# Mutating a nanobody against an Algimonas HPt domain

The target is an HPt domain-containing protein from Algimonas: MSERQIDFDHLNKYVGGDVALTREIFGLFVHQTEMWGRGLDPASDDDVWESVTHSLKGSAKAVGAVNLATLCEAAEALVGDKRRMGARDVAVQNIEFAIEQIRTEIQRWEHAQSLKDLRGE

The starting nanobody, numbered sequentially along its chain, is: QVQLVESGGGLVRPGGSLRLSCAASGSISNVVARGWYRQAPGKQRELVARILRSGITKYADSVKGRFTISRDNAKNAVYLQMNSLKPEDTAVYYCNALLLGDGLYQYWGQGTQVTVSS

The predicted pose of the binder on its target:
Amino acid sequence: MSERQIDFDHLNKYVGGDVALTREIFGLFVHQTEMWGRGLDPASDDDVWESVTHSLKGSAKAVGAVNLATLCEAAEALVGDKRRMGARDVAVQNIEFAIEQIRTEIQRWEHAQSLKDLRGE
Amino acid sequence: QVQLVESGGGLVRPGGSLRLSCAASGSISNVVARGWYRQAPGKQRELVARILRSGITKYADSVKGRFTISRDNAKNAVYLQMNSLKPEDTAVYYCNALLLGDGLYQYWGQGTQVTVSS
């Protein structure tokens, strides 16, 4: 059983169970992670790397994705003296995997909403 | 950083109309929702109207059919057209924006007074 990546209790503090608002937040999360993910390049200058990983961390915080936020914070530190050979490559792999897990949870959430619609709930 | 500024409030007789405007400074490309809330003396702040990034709108039952929310993305503005105003619409009206940036973050305007009285 995979661990849950989205903190729905965190989200409910902001959306109060509003399905339309929740769907909007998830849509923007997917858009932002696609946009910033294209810039997630181990060869980037330190400034670019910090900017992209910081932005992905912000997207993670919005959906309560603590695992992704932790990965992005650790990746953000891989600059200057702490930029070890291969460390950014591992960070990218881990971040990309965590994003895909979240997208899968969003798809499951959408499916659950569709089932409620069919049942009139 | 986003700043929201309301305008268009004032005194109007019952049955009259007002148009509120909310100009945003700064980038709102990460906006999830924009809206209008109101607070009458001694009451809690309540949602009046909301427009999502997608364009989907929501209204309080007490204003449906009388109020219309709209936006102009080129001017970075949101509007509330208020028709058939009633004394119970008297309140301070606040514009609001919910953004997805460093987490979820809400911005509020300073408020504009709307008074509906004979």

All structures and effects described here come from computation, not from experiment.

## CDR3 and its neighboring loops

What happens with L100->E, D102->T and L104->N in the nanobody's CDR3?

Result: Predicted binding is sharply reduced, so the starting design remains the current lead. In that design, L100 rests on target L28 and A62, L104 rests on target Y14, I25 and A62, and D102 forms a salt bridge with target K61. The mutant has no reliable docked structure, plausibly because polar groups suit these greasy surfaces poorly and threonine lacks the bridge's charge.

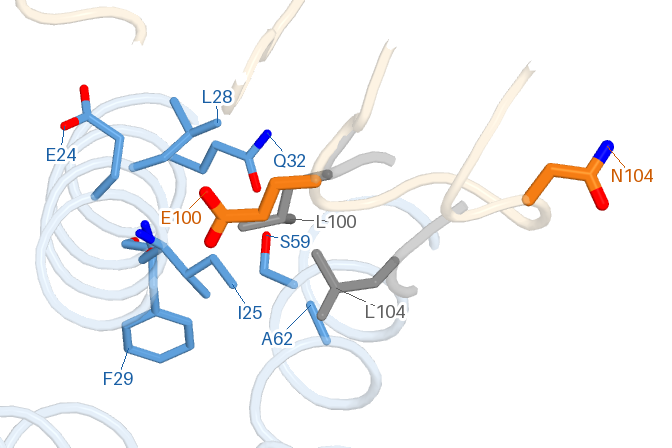
L100->E and L104->N are overlaid on the earlier pose near target I25, L28 and A62, with old side chains gray, new ones orange and target residues blue. Each close-up shows one of several predicted models, with close polar atoms joined by dashes; some don't hold up in repeat predictions, and the text doesn't count them.

How does V32->W in CDR1 fare alongside D102->S?

Result: The pair is predicted to diminish binding greatly, and no convincing complex emerges. The binder's V32 normally sits against target E24 and I25, where tryptophan may be too bulky. Serine also removes the charge that pairs with target K61.

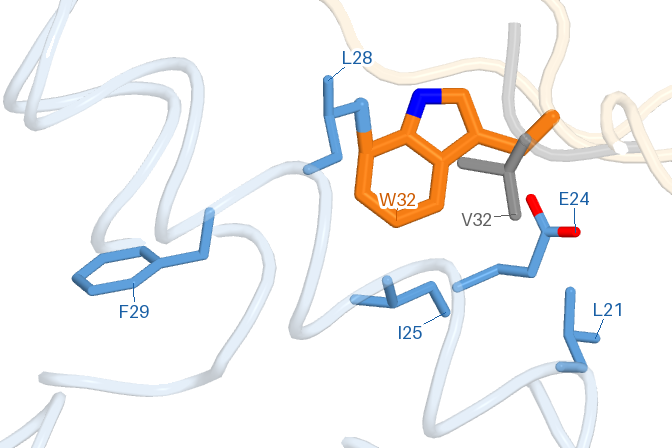
V32->W is shown beside target E24, I25 and L28.

What about V32->R, L100->H and G101->N?

Result: Predicted binding is reduced. Arginine shifts from target E24 and I25 to L28, while histidine keeps the leucine's packing but loses its backbone hydrogen bond to target Q32. Asparagine finds no stable partner where glycine only grazed the target. New contacts with target K13, Y14 and L21 apparently cannot offset the loss of salt bridges from binder K58 to target D18 and from binder D102 to target K61.

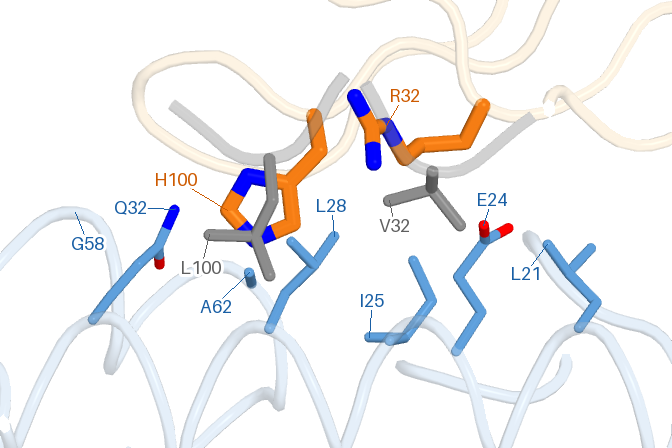
L100->H and V32->R are shown with target I25, L28, Q32 and A62.

How do V32->L and G101->Y affect the interface?

Result: They are predicted to diminish binding. Leucine holds target I25 but gives up E24, and tyrosine makes no lasting contact. Binder L98 reaches target Y14, but the same two salt bridges and the hydrogen bond to target Q32 disappear. Larger residues here may nudge the loops out of place.

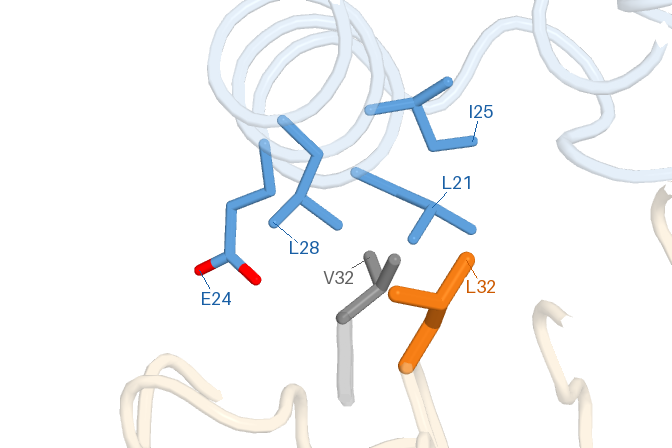
V32->L is shown next to target E24 and I25.

## CDR2 and the CDR3 tip

What follows from S54->H in CDR2 and G103->T in CDR3?

Result: Predicted binding falls steeply, with no dependable pose. In the current lead, S54 hydrogen-bonds to target E24 through both side chain and backbone, and G103 makes a backbone-to-backbone hydrogen bond with target G58. Both arrangements need a close approach, which larger residues could obstruct.

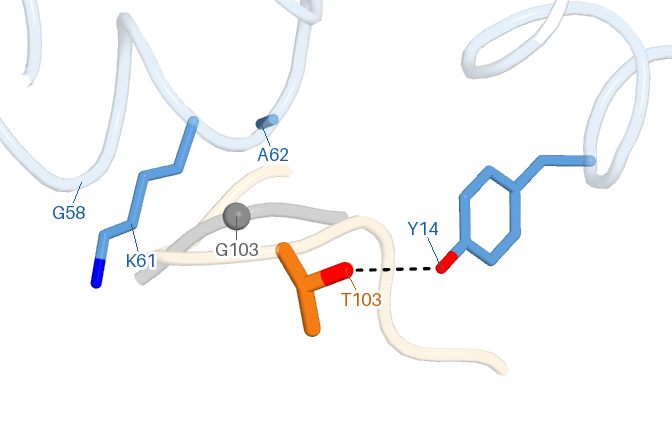
G103->T is shown near target G58, K61 and A62.

What do S54->I and L100->R do together?

Result: This mutant is predicted to diminish binding severely, and its placement on the target is uncertain. Isoleucine has no hydroxyl to offer target E24, and arginine brings a charge to the nonpolar surface of target L28 and A62. Either could be responsible.

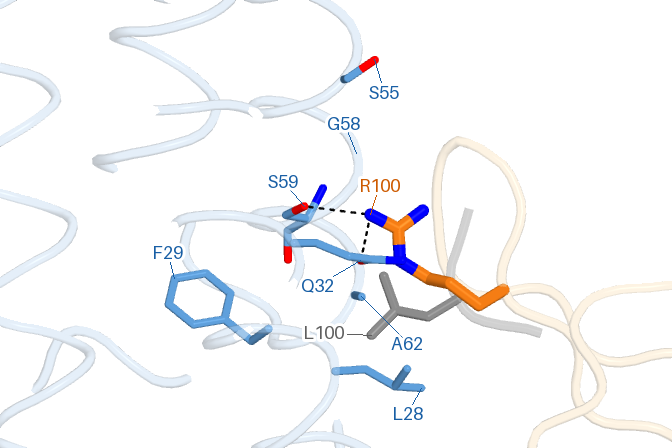
L100->R is shown among target L28, F29, Q32 and A62.

What is the effect of L52->I with D102->K?

Result: Predicted binding is reduced. Isoleucine keeps the leucine's contacts with target A20 and L21 but loses E24, and nearby binder S54 loses both hydrogen bonds to that glutamate. Lysine cannot pair with the like-charged target K61, and instead packs against and hydrogen-bonds to target H54, seemingly a poor exchange.

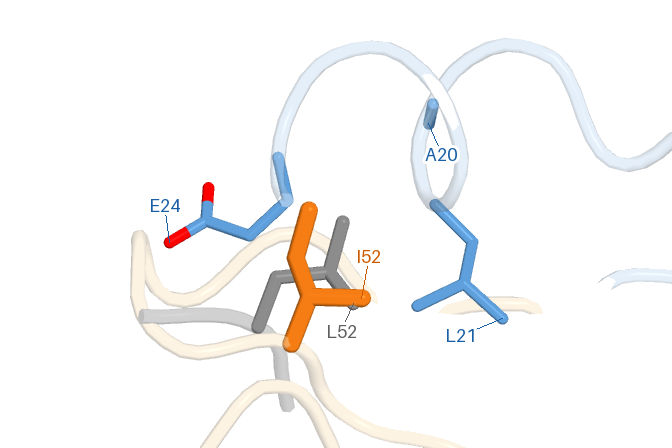
L52->I is shown against target A20, L21 and E24.

How does CDR3 respond to L100->V, D102->E and G103->N?

Result: There is a large reduction in predicted binding. Valine still touches target L28 and A62, but the backbone hydrogen bonds to target Q32 and G58 are gone. Asparagine merely skims the surface, as does glutamate, which makes no salt bridge to target K61 despite its charge. Geometry seems to matter as well as chemistry.

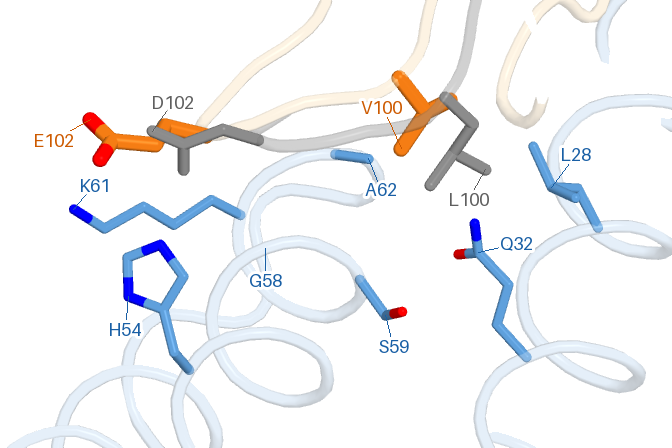
L100->V and D102->E are shown with target L28, G58, K61 and A62.

What comes of D102->N and L104->I?

Result: These mutations are predicted to diminish binding. Neutral asparagine leans on target G58 in place of the salt bridge to K61. Isoleucine, which branches closer to the backbone than leucine, keeps target Y14 and A62 but misses I25. Between them, binder G103 loses its hydrogen bond, suggesting that even conservative swaps can disturb this turn.

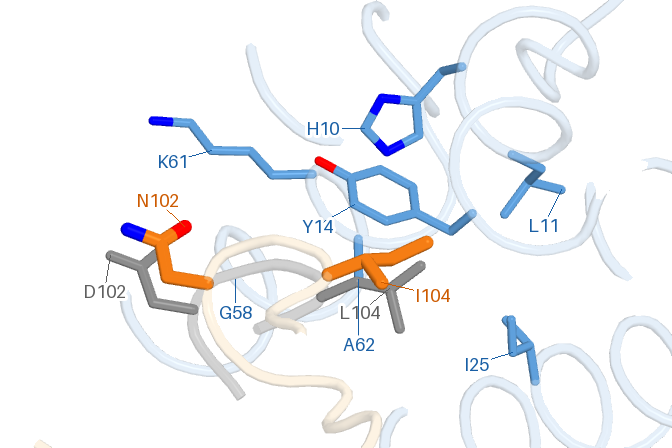
L104->I and D102->N are shown near target Y14, I25, G58 and K61.

## Around target D18 and L21

How do L52->P and L98->V fare?

Result: Predicted binding is greatly reduced, and the mutant does not dock convincingly. Both leucines normally cover target L21, with L52 also touching target A20 and E24. Shorter residues may leave this patch uncovered, and proline could distort CDR2.

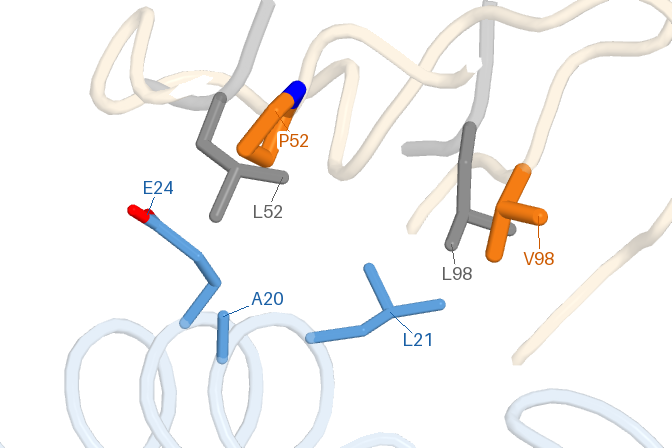
L52->P and L98->V are shown beside target A20, L21 and E24.

What happens with I28->L, A33->S and R50->Y?

Result: The trio is predicted to boost binding and becomes the current lead. Tyrosine replaces arginine's salt bridge to target D18 with a hydrogen bond and packs against target D18 and L21. Binder position 28 still has no stable contact, and 33 still only brushes target L21. Binder L98 moves from target L21 to Y14, and L100 loses its hydrogen bond to target Q32. With such mixed changes, no single mutation can take the credit.

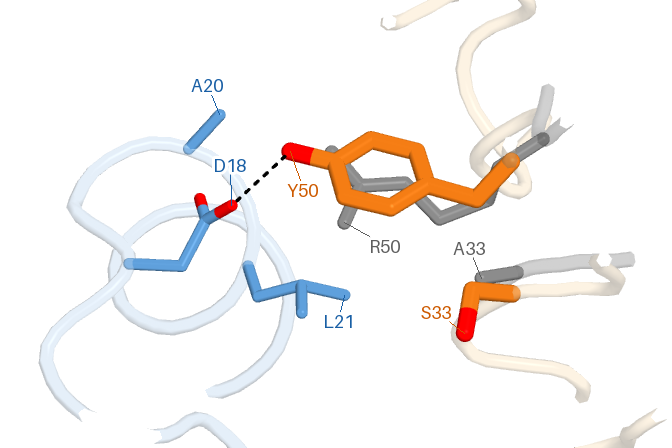
R50->Y and A33->S are shown with target D18, A20 and L21.

What about Y50->R together with L100->M?

Result: Predicted binding is improved, making this mutant the current lead. Arginine restores its salt bridge to target D18, although binder K58 loses its own, and binder L98 returns to target L21. Where leucine touched target L28 and A62, methionine also reaches I25, F29 and Q32, and the backbone hydrogen bond to Q32 returns. Its long, flexible side chain probably fills this hollow better, though both mutations may contribute.

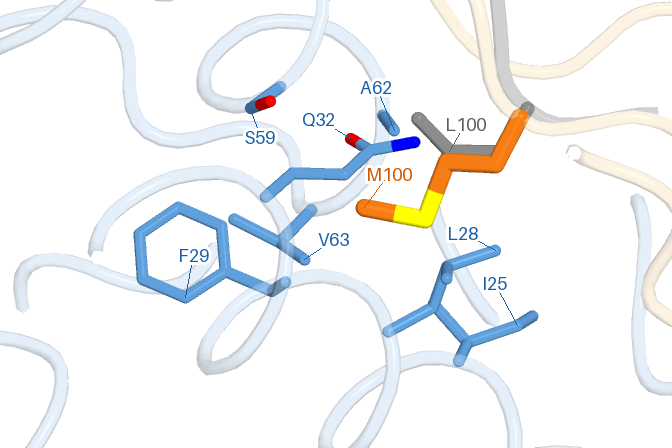
L100->M is shown among target I25, L28, F29, Q32 and A62.

## Around target Y14

What do K58->R, L98->F and L104->A do?

Result: They are predicted to diminish binding drastically, leaving no trustworthy pose. Binder K58 only grazes target D18 in the current lead and arginine keeps its charge, so the other two are likelier causes. Phenylalanine may crowd target L21, while alanine is probably too short to span target Y14, I25 and A62.

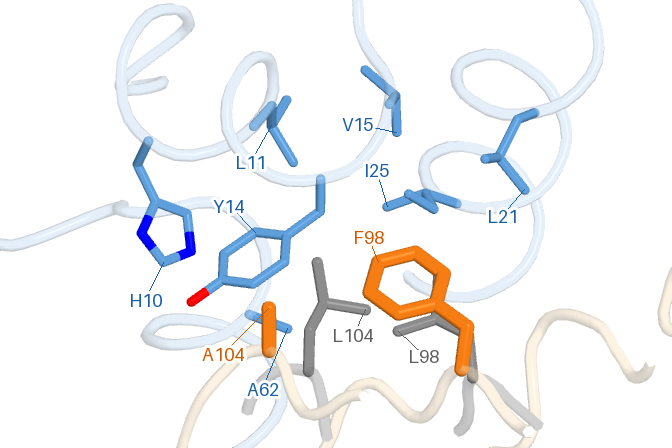
L104->A and L98->F are shown near target Y14, L21, I25 and A62.

How does the binder respond to R34->T and Q106->N?

Result: Predicted binding is improved, and both mutations join the current lead. Neither residue at binder position 34 holds a contact, and either amide at 106 just brushes target Y14, so their own contacts do not explain the gain. The effect may be indirect: binder R53 regains target L28 and binder K58 regains its salt bridge to target D18, while binder L98 leaves target L21.

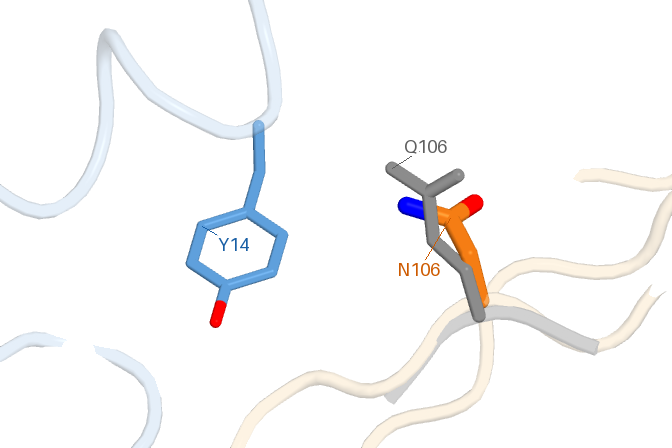
Q106->N is shown beside target Y14.

## The helix bearing target E24, I25 and L28

What is the effect of V32->N, L52->S and M100->N?

Result: Predicted binding drops sharply, and no reliable complex forms in the model. In the current lead, V32 covers target I25, L52 covers target A20 and E24, and M100 lies in the hollow around target F29, now touching S59 too. Small polar residues presumably cannot replace this hydrophobic packing.

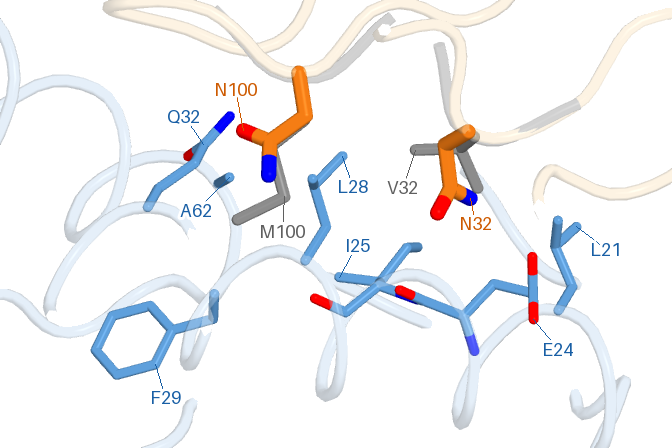
M100->N and V32->N are overlaid on the earlier pose near target I25, L28, F29 and A62.

What follows from S33->A and M100->L?

Result: Restoring these starting residues is predicted to diminish binding. Alanine, like serine, hardly meets target L21. Leucine keeps target L28, A62 and the backbone hydrogen bond to Q32, but loses methionine's packing on I25, F29, Q32 and S59. That points to position 100 as the likelier cause, although it does not change alone.

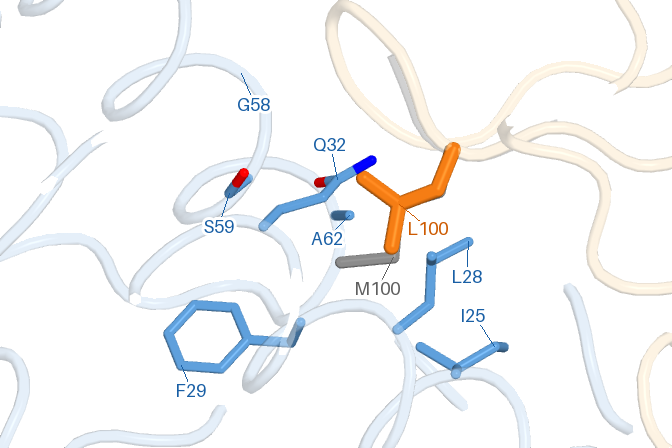
M100->L is shown with target I25, L28, F29, S59 and A62.

How do S54->I and G103->L fare?

Result: Predicted binding is much reduced, with no credible pose, and the current lead stands. Isoleucine cannot make serine's side-chain hydrogen bond to target E24, and leucine adds bulk where the binder's backbone meets target G58. As with the other replacements at these positions, crowding is a plausible explanation.

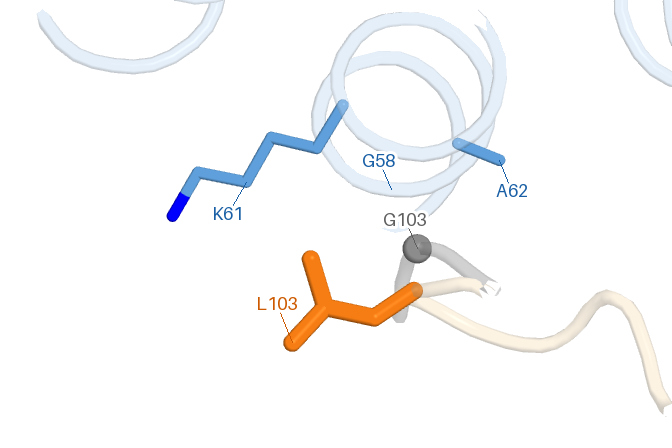
G103->L is shown against target G58, K61 and A62.

## What this target wants from a binder

The best design carries I28->L, A33->S, R34->T, L100->M and Q106->N, and its predicted binding is greatly improved over the start: QVQLVESGGGLVRPGGSLRLSCAASGSLSNVVSTGWYRQAPGKQRELVARILRSGITKYADSVKGRFTISRDNAKNAVYLQMNSLKPEDTAVYYCNALLMGDGLYNYWGQGTQVTVSS

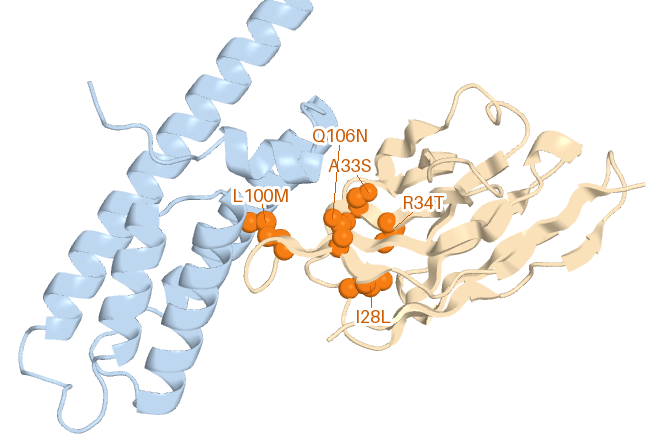
The final complex shows the target in pale blue, the binder in pale orange and the side chains that differ from the start as orange spheres.

The predictions favor a hydrophobic center, bearing in mind that every mutation is tested alongside others. Methionine suits binder position 100, reaching across target I25, L28, F29, Q32, S59 and A62. Leucine at 104 covers target Y14, I25 and A62, valine at 32 covers target I25, and leucine at 52 covers target A20 and E24.

Around that center, they favor precisely placed polar contacts. Binder R50 and K58 pair with target D18, though tyrosine is also tolerated at 50, and binder D102 pairs with target K61. Small S54 and G103 allow close hydrogen bonds to target E24 and G58. At the edge, binder N30 hydrogen-bonds to target Q32 and R53 rests on target L28.

The predictions argue against polar or shortened side chains at binder positions 52, 100 and 104, extra bulk at 32, 54, 101 and 103, and replacing L98 or D102, even with a close chemical relative.